Scientist: The target is TATA-box-binding protein 2 from Haloferax volcanii: MSGPADSIEIQNVVASTGIGQELDLEALADDLPGADFNPDNFPGLVYRTQDPKAAALIFRSGKIVCTGAKSIDDVHDALGIIFDKLRELKIPVDDEPEITVQNIVSSADLGHNLNLNALAIGLGLEDVEYEPEQFPGLVYRMDEPKVVILLFGSGKIVITGGKRTDDAETAVEEIVERIDALGLLG

The starting binder is: MTEEQIIEGLIDLSVYDTVYKLGEVPIVLTPKQRLRAMQKVAEKNLNSDEGIIEFFKLVKEVVKEQ

Backbone model:
């Protein structure tokens, strides 16, 4: 557990689910205290949970997007709260609706300054996007796990595209190995 | 915006917020700017995996509009 993988923090989990029926969002907003529905600004009804902290975006189609959670377990807990509230309002919700993790965004700190120009060449130009006048990070697309890593000169990184709990750790271990093999790990 | 487009926009904004939290970009987006950025992602049919730098360019445009 020592090394850069210890610095991994899950920053957000985006997930989706559906209840299999259409919803009257105006009626739901009246019946669900704390719900925010302003269709001129946003087509979904926003309901925030506090424990765990998350936001559910509930759409007329019955689709629900959960964002703001810091773990997959928190996604399930937050959506469970939402499902129970819908059932209390007599809206049918299956016992175990399918929940799909759409993306996990994580951060980590490699603990070394990085030479991004050298890394862009060394990691392979076909896998890299680097336009420092537009964005200070080097974008590296990794196939296994299938994620995108943003690398910064400070040694801080962002990992996006994860769908499993261990994707960020595997990605950090792989990128550190590749950078070290290039002799660029300070 | 479709639910799929909203998901892509939320992913892009999550990446942006994380980069901001790390101190690598200087500007937090207002709620209006966040919505506008999501609309631009949808208009361009921008994929959150492939269009990361393009998203940051869109954010610069959105910030300049204000």
């Amino acid at each position: 557990m020592s090394g850069p993988a210890d610095s991994i923090e899950i920053q957000n989990v985006v997930a989706s689910t559906g209840i299999g029926q259409e919803l009257d969002l105006e009626a739901l907003a009246d019946d669900l205290p704390g719900a925010d529905f302003n269709p001129d600004n946003f087509p979904g009804l926003v309901y925030r949970t506090q424990d765990p902290k998350a936001a559910a975006l509930i759409f007329r189609s019955g689709k629900i997007v959960c964002t703001g959670a810091k773990s997959i377990d928190d996604v399930h807990d937050a959506l469970g709260i939402i499902f129970d509230k819908l059932r209390e309002l007599k809206i049918p919700v299956d016992d175990e609706p399918e929940i799909t993790v759409q993306n996990i965004v994580s951060s980590a700190d490699l603990g070394h300054n990085l030479n991004l120009n050298a890394l862009a060449i060394g990691l392979g130009l076909e896998d890299v996007e680097y336009e420092p006048e537009q964005f200070p990070g080097l974008v590296y697309r990794m196939d296994e796990p299938k994620v995108v890593i943003l690398l910064f000169g400070s040694g801080k990184i962002v990992i996006t595209g994860g769908k499993r709990t261990d994707d960020a750790e595997t990605a950090v271990e792989e990128i550190v190995e590749r950078i070290d093999a290039l002799g660029l790990l300070g | 915006m479709t639910e799929e487009q909203i998901i892509e926009g939320l992913i892009d904004l999550s990446v942006y917020d994380t980069v901001y939290k790390l101190g690598e970009v200087p500007i937090v987006l207002t709620p209006k700017q966040r919505l506008r950025a999501m609309q631009k992602v949808a208009e361009k049919n921008l994929n959150s995996d492939e269009g990361i730098i393009e998203f940051f360019k869109l954010v610069k445009e959105v910030v300049k509009e204000q």

All structures and binding outcomes here are computer predictions, not measurements.

In the first round, what's the likely effect of changing the binder's I to N at position 7 and K to Q at position 57?

Colleague: Likely a loss in binding, so the start remains the parent sequence. Binder I7 rests against target V65 and Q102, and binder K57 forms a salt bridge with target E131. The variant can't be placed reliably, but losing either hydrophobic bulk or positive charge could hurt.

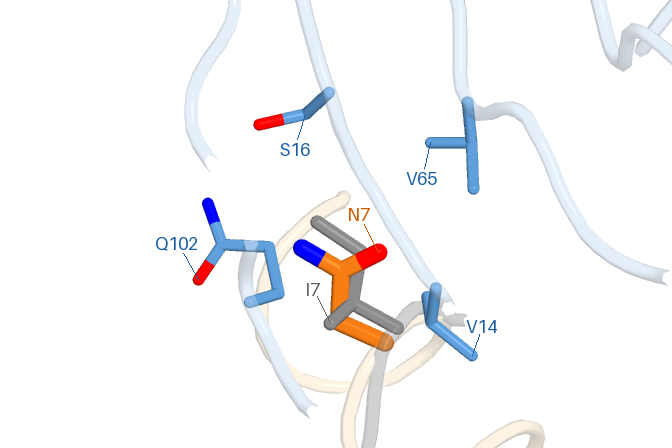
I to N at position 7, overlaid on the parent's pose, with the old side chain gray, the new one orange, and target residues including V65 and Q102 blue. Only one of the repeated predictions is pictured each time, with dashes for its possible hydrogen bonds; some don't hold up in repeat predictions, and the text doesn't count them.

Scientist: Which way does binding move with I to K at position 6, L to I at 22 and I to S at 52?

Colleague: Downward, in the prediction, and the binding geometry is uncertain. In the parent, I6 meets target F42 and F59, L22 meets target S107 and K156, and I52 meets target V139, V148 and L150. Lysine and serine probably suit the hydrophobic patches poorly.

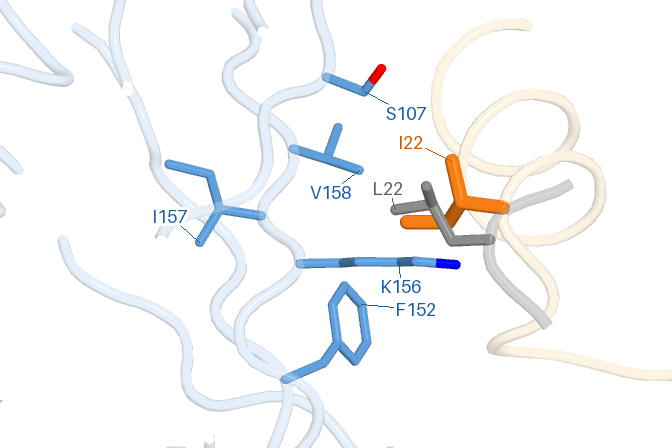
L to I at position 22, near target S107, F152 and K156.

Scientist: Are E to M at position 24 and D to E at 49 positive, negative or null for affinity?

Colleague: Positive, most likely, and this becomes the parent sequence. Both sit in binder loops. Methionine gives up a hydrogen bond to target S154 but offers a nonpolar partner to target F152. The longer glutamate keeps a backbone hydrogen bond to target R141 and adds a salt bridge with target K146. Either mutation could explain the gain.

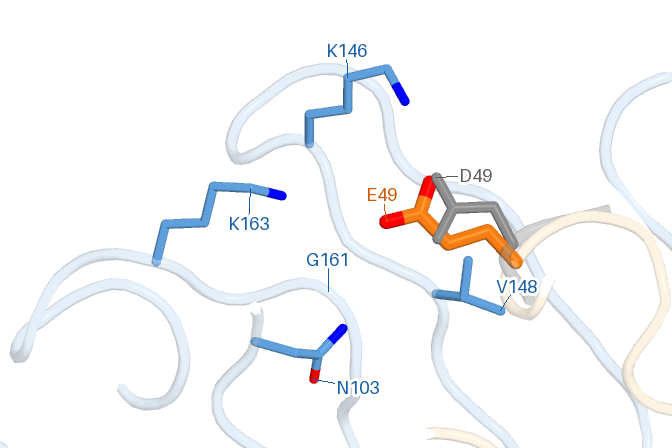
D to E at position 49, near target K146 and V148.

Scientist: Tighter or looser after L to K at position 35 and M to E at 38?

Colleague: Much looser, as modelled, with no dependable placement. In the parent's second helix, L35 lies against target N41 and M38 grazes target F42. Adding charges may disturb that edge of the interface or the binder's own fold.

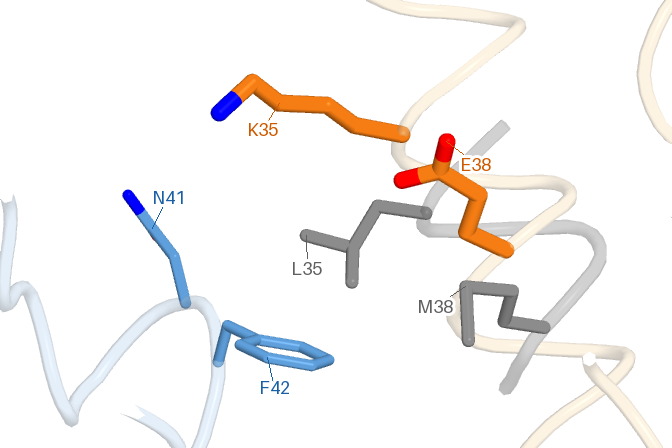
L to K at position 35 and M to E at 38, overlaid on the parent's pose beside target N41 and F42.

Scientist: Is binding preserved with I to V at position 6, D to F at 12 and Q to E at 39?

Colleague: Preserved and greatly improved, the prediction says, so all three enter the parent sequence. Valine still touches target F42 and F59, while binder F12 and E39 have no stable target partner. Binder V15 and I52 even lose touch with target V105 and V148, respectively. The contacts don't explain this gain.

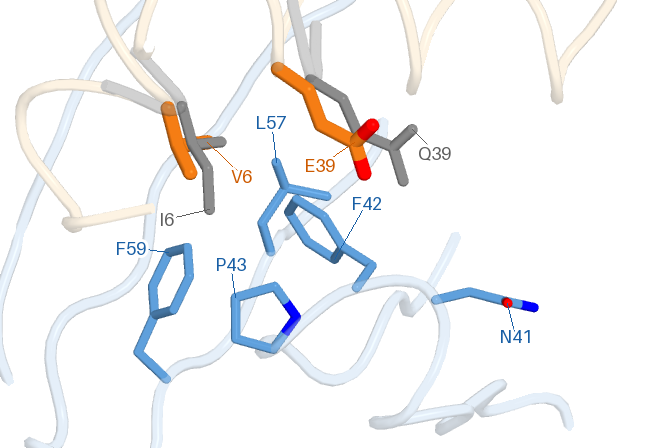
I to V at position 6 and Q to E at 39, with target N41, F42 and F59.

Scientist: What should we expect from K to E at position 21, L to I at 22 and K to Y at 60?

Colleague: Likely a large loss in binding. Binder K21's hydrogen bond to target Q11 disappears, as does binder K60's to the backbone of target Q134. Isoleucine gains contact with target F152 and a backbone hydrogen bond to target K156, apparently without compensating.

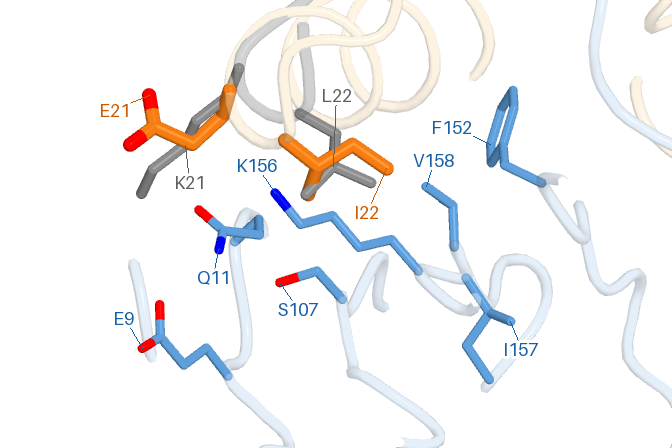
L to I at position 22 and K to E at 21, with target Q11, F152 and K156.

Scientist: Where does binding go with V to I at position 6, L to D at 22 and K to E at 57?

Colleague: Sharply downward, as computed. Isoleucine keeps valine's partners, though binder M1 leaves target F42. Aspartate only brushes target S107 and loses leucine's packing against target K156. Glutamate can't pair with target E131 and may repel it.

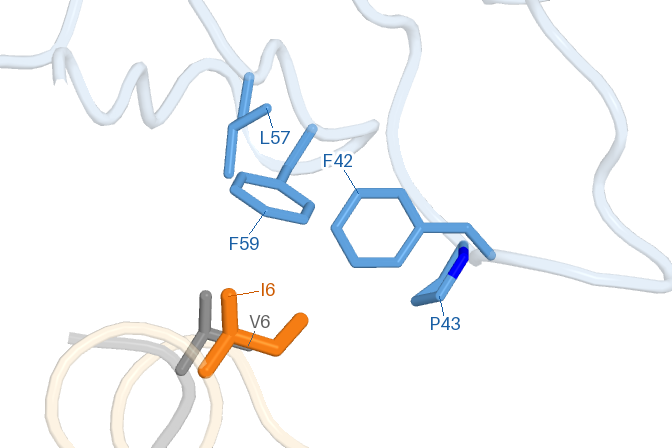
V to I at position 6, near target F42 and F59.

Scientist: How would you rate V to I at position 6 with V to A at 19?

Colleague: Strongly negative for predicted affinity. Binder V19, in the first helix, nestles against target F135 and F152, and alanine seems too short to reach those rings. Binder M1 again loses target F42, so the mutation at position 6 may share the blame.

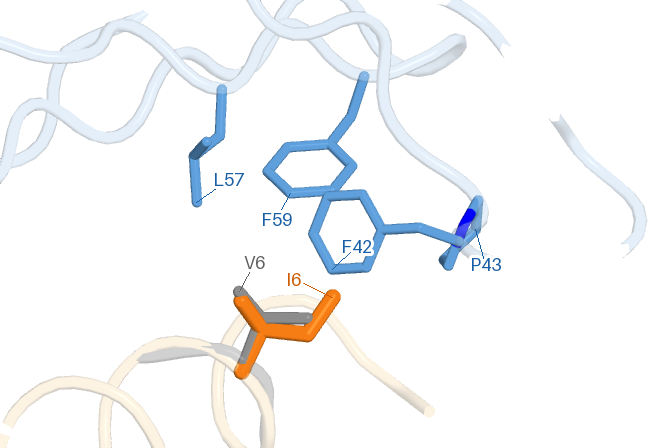
V to I at position 6, with target F42, P43, L57 and F59.

Scientist: Tighter or looser with L to M at position 10, L to I at 22 and F to W at 56?

Colleague: Far looser, by prediction. Methionine adds target V14 to its partners, isoleucine trades target S107 for F152, and tryptophan stays on target F135. Binder K21 ends up near the similarly charged target K70, which may hurt, but the packing offers no clear explanation.

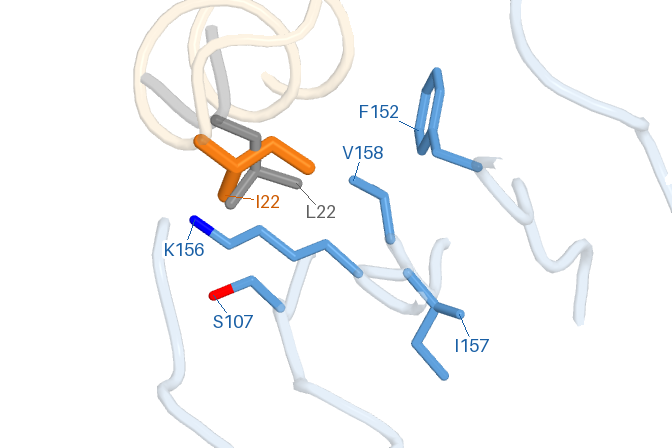
L to I at position 22, beside target S107, F152 and K156.

Scientist: Does binding hold up with E to D at position 49 and K to E at 57?

Colleague: No, it's predicted to fall. The shorter aspartate loses the salt bridge to target K146, although a backbone hydrogen bond to target R141 returns. Reversing the charge at 57 breaks the bridge to target E131. Together, these suggest that charge pairing matters here.

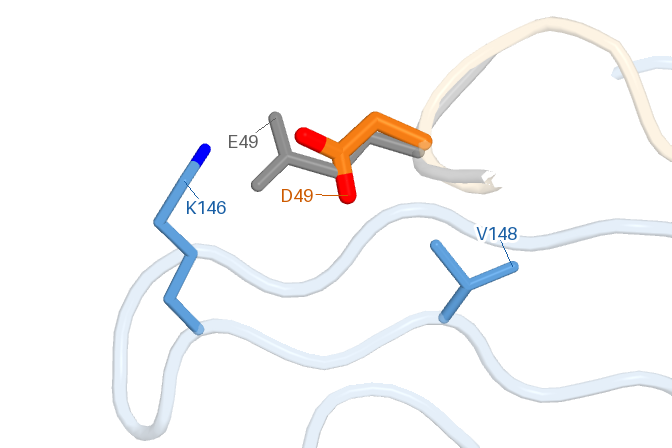
E to D at position 49, near target K146 and V148.

Scientist: What's the likely effect of E to A at position 3, M to L at 24 and M to D at 38?

Colleague: Likely a large loss. Alanine can't make binder E3's hydrogen bond to target S61. Leucine stays against target F152, and aspartate has no lasting target contact. Binder L10 also leaves target L57, and binder V19 leaves target F135, suggesting a wider shift of the first helix.

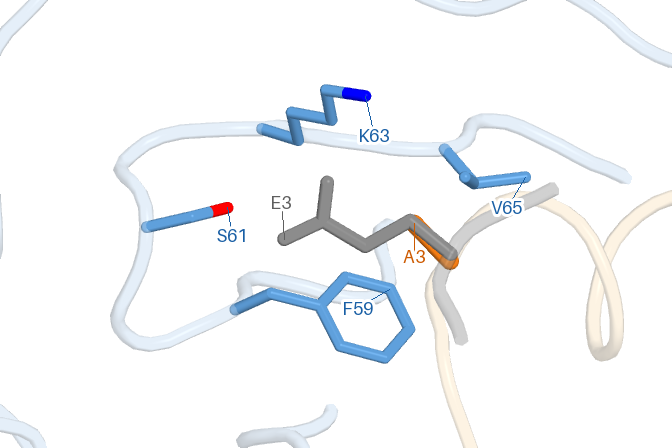
E to A at position 3, near target F59, S61 and K63.

Scientist: Which direction for E to Y at position 3, L to A at 10 and I to L at 11?

Colleague: Steeply downward for predicted binding, and the variant has no trustworthy docked position. In the parent, L10 covers target L57 and T67, and I11 covers target V14 and N103. Alanine could leave a hollow, while tyrosine may sacrifice the bond to target S61.

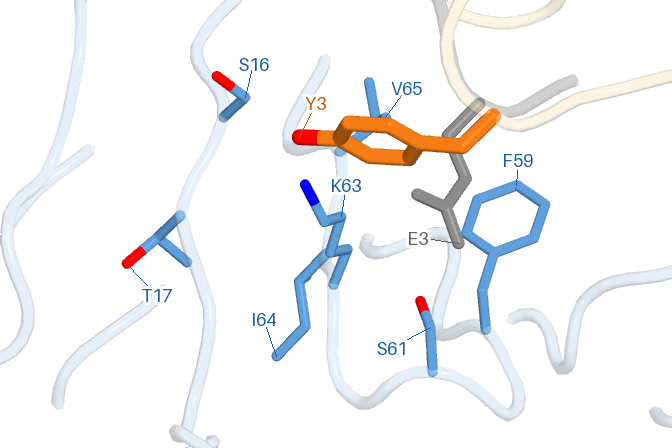
E to Y at position 3, with target F59, S61 and K63.

Scientist: Positive, negative or null for M to F at position 1 and K to Y at 60?

Colleague: Strongly negative, most likely. Phenylalanine at the binder's tip touches target P43 as well as F42, but tyrosine loses the hydrogen bond to target Q134's backbone. Flexible lysine may reach that backbone more easily, though neither round with this tyrosine isolates it.

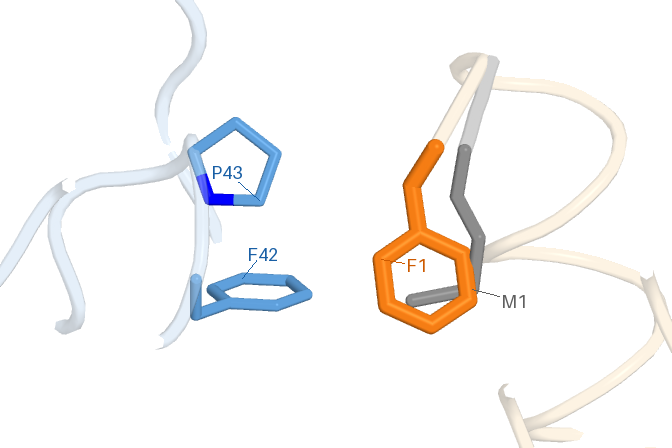
M to F at position 1, beside target F42 and P43.

Scientist: Tighter or looser after E to I at position 3, I to V at 11 and K to R at 57?

Colleague: Looser, as modelled. Valine keeps the same neighbors, but isoleucine loses the hydrogen bond to target S61. Arginine, although positive, doesn't retain the bridge to target E131, so geometry may matter alongside charge.

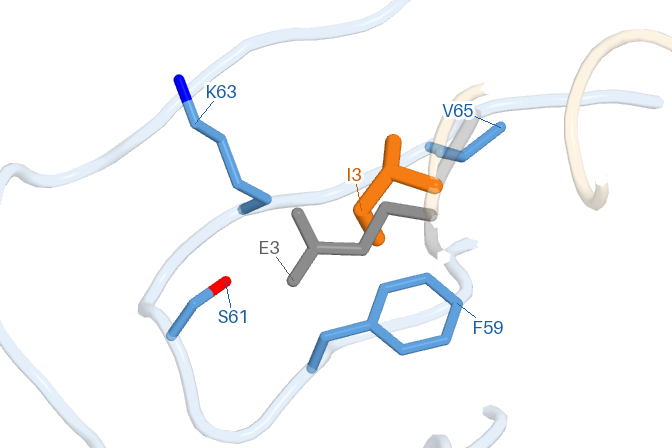
E to I at position 3, near target F59, S61 and K63.

Scientist: Is binding preserved with S to A at position 14, K to P at 21 and L to F at 22?

Colleague: No, it's expected to drop greatly. Binder positions 14 and 21 lose their hydrogen bonds to target N12 and Q11, respectively, and proline may distort the first helix. Phenylalanine reaches target F152, while binder M24 shifts from that ring to target P136.

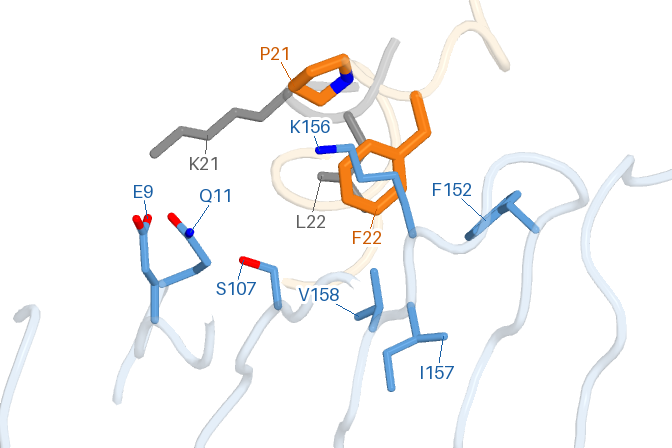
L to F at position 22 and K to P at 21, with target Q11, F152 and K156.

Scientist: What comes of E to D at position 3, V to I at 15 and K to L at 57?

Colleague: Likely a loss in binding. Aspartate keeps the bond to target S61, and isoleucine stays against target T160. Leucine still touches target Q134 but has no charge to pair with target E131, a plausible cause.

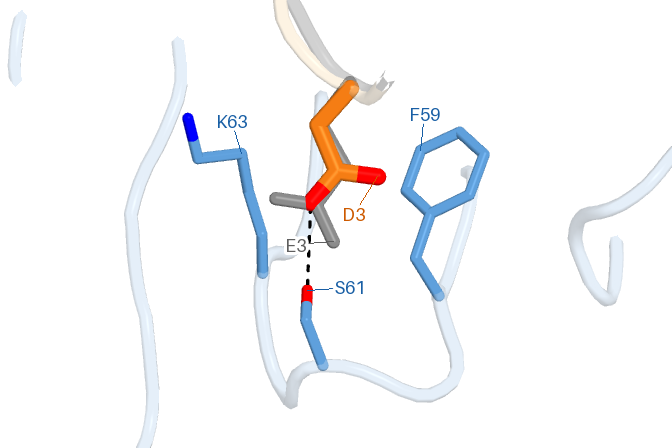
E to D at position 3, beside target F59, S61 and K63.

Scientist: Which way does binding shift with E to V at position 3, K to Y at 21 and M to V at 38?

Colleague: Far downward, in the prediction. Binder positions 3 and 21 still touch the target but lose their hydrogen bonds to its S61 and Q11, and position 38 still has no steady partner. Packing alone seems a poor substitute for those polar interactions.

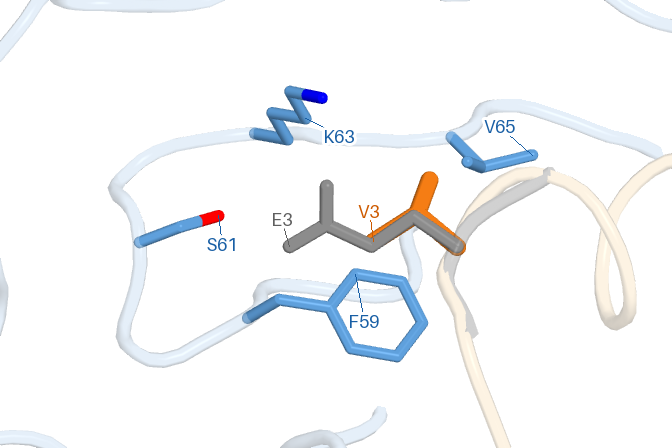
E to V at position 3, with target F59, S61 and K63.

Scientist: How do you rate M to Y at position 1, I to V at 7 and E to Q at 39?

Colleague: Strongly negative for computed affinity. Tyrosine sits on target P43 instead of F42, valine meets target V65 and Q102 with less bulk, and glutamine just skims target N41. Poorer packing may contribute, but these modest changes don't clearly explain so large a drop.

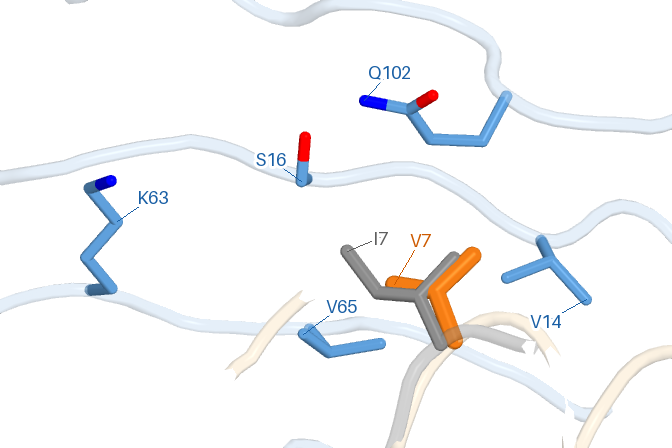
I to V at position 7, near target V65 and Q102.

Scientist: Which design comes out best overall?

Colleague: The parent sequence from round five, predicted to bind far better than the start, with a confidently modelled interface. It carries I to V at position 6, D to F at 12, E to M at 24, Q to E at 39 and D to E at 49: MTEEQVIEGLIFLSVYDTVYKLGMVPIVLTPKQRLRAMEKVAEKNLNSEEGIIEFFKLVKEVVKEQ

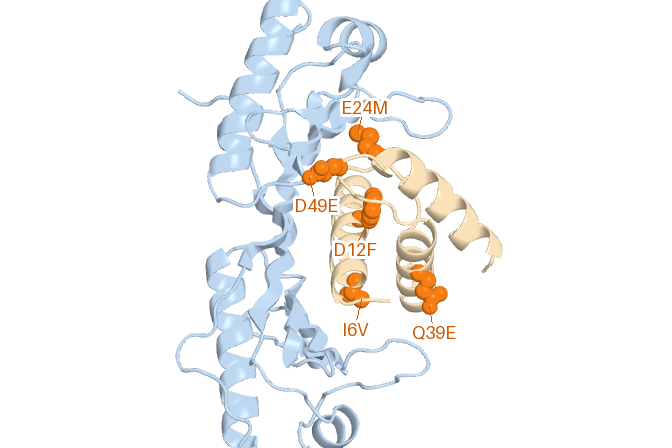
The final complex, with the target pale blue, the binder pale orange and the side chains that differ from the start as orange spheres.

Scientist: So what does this target want from a binder?

Colleague: The predictions favor nonpolar side chains fitted closely to the target's strands and loop phenylalanines. Binder M1, V6, I7, L10 and I11 cover the region around target F42, F59, V65 and V14. Binder V19, M24 and F56 gather around target F135 and F152, with binder L22 against target K156 and binder I52 and I53 on target V139.

They also favor specific polar partners: binder E3, S14, K21 and K60 hydrogen bond to target S61, N12, Q11 and the Q134 backbone, while binder E49 and K57 pair with target K146 and E131. Binder F12 and E39 belong to the best design, though their role is unclear.

Because mutations always come in groups, each position's preference is an inference. Still, the predictions argue against shrinking or charging the hydrophobic residues at binder positions 7, 10, 19, 22 and 52, trading hydrogen bonds for bulk, or breaking the salt bridges.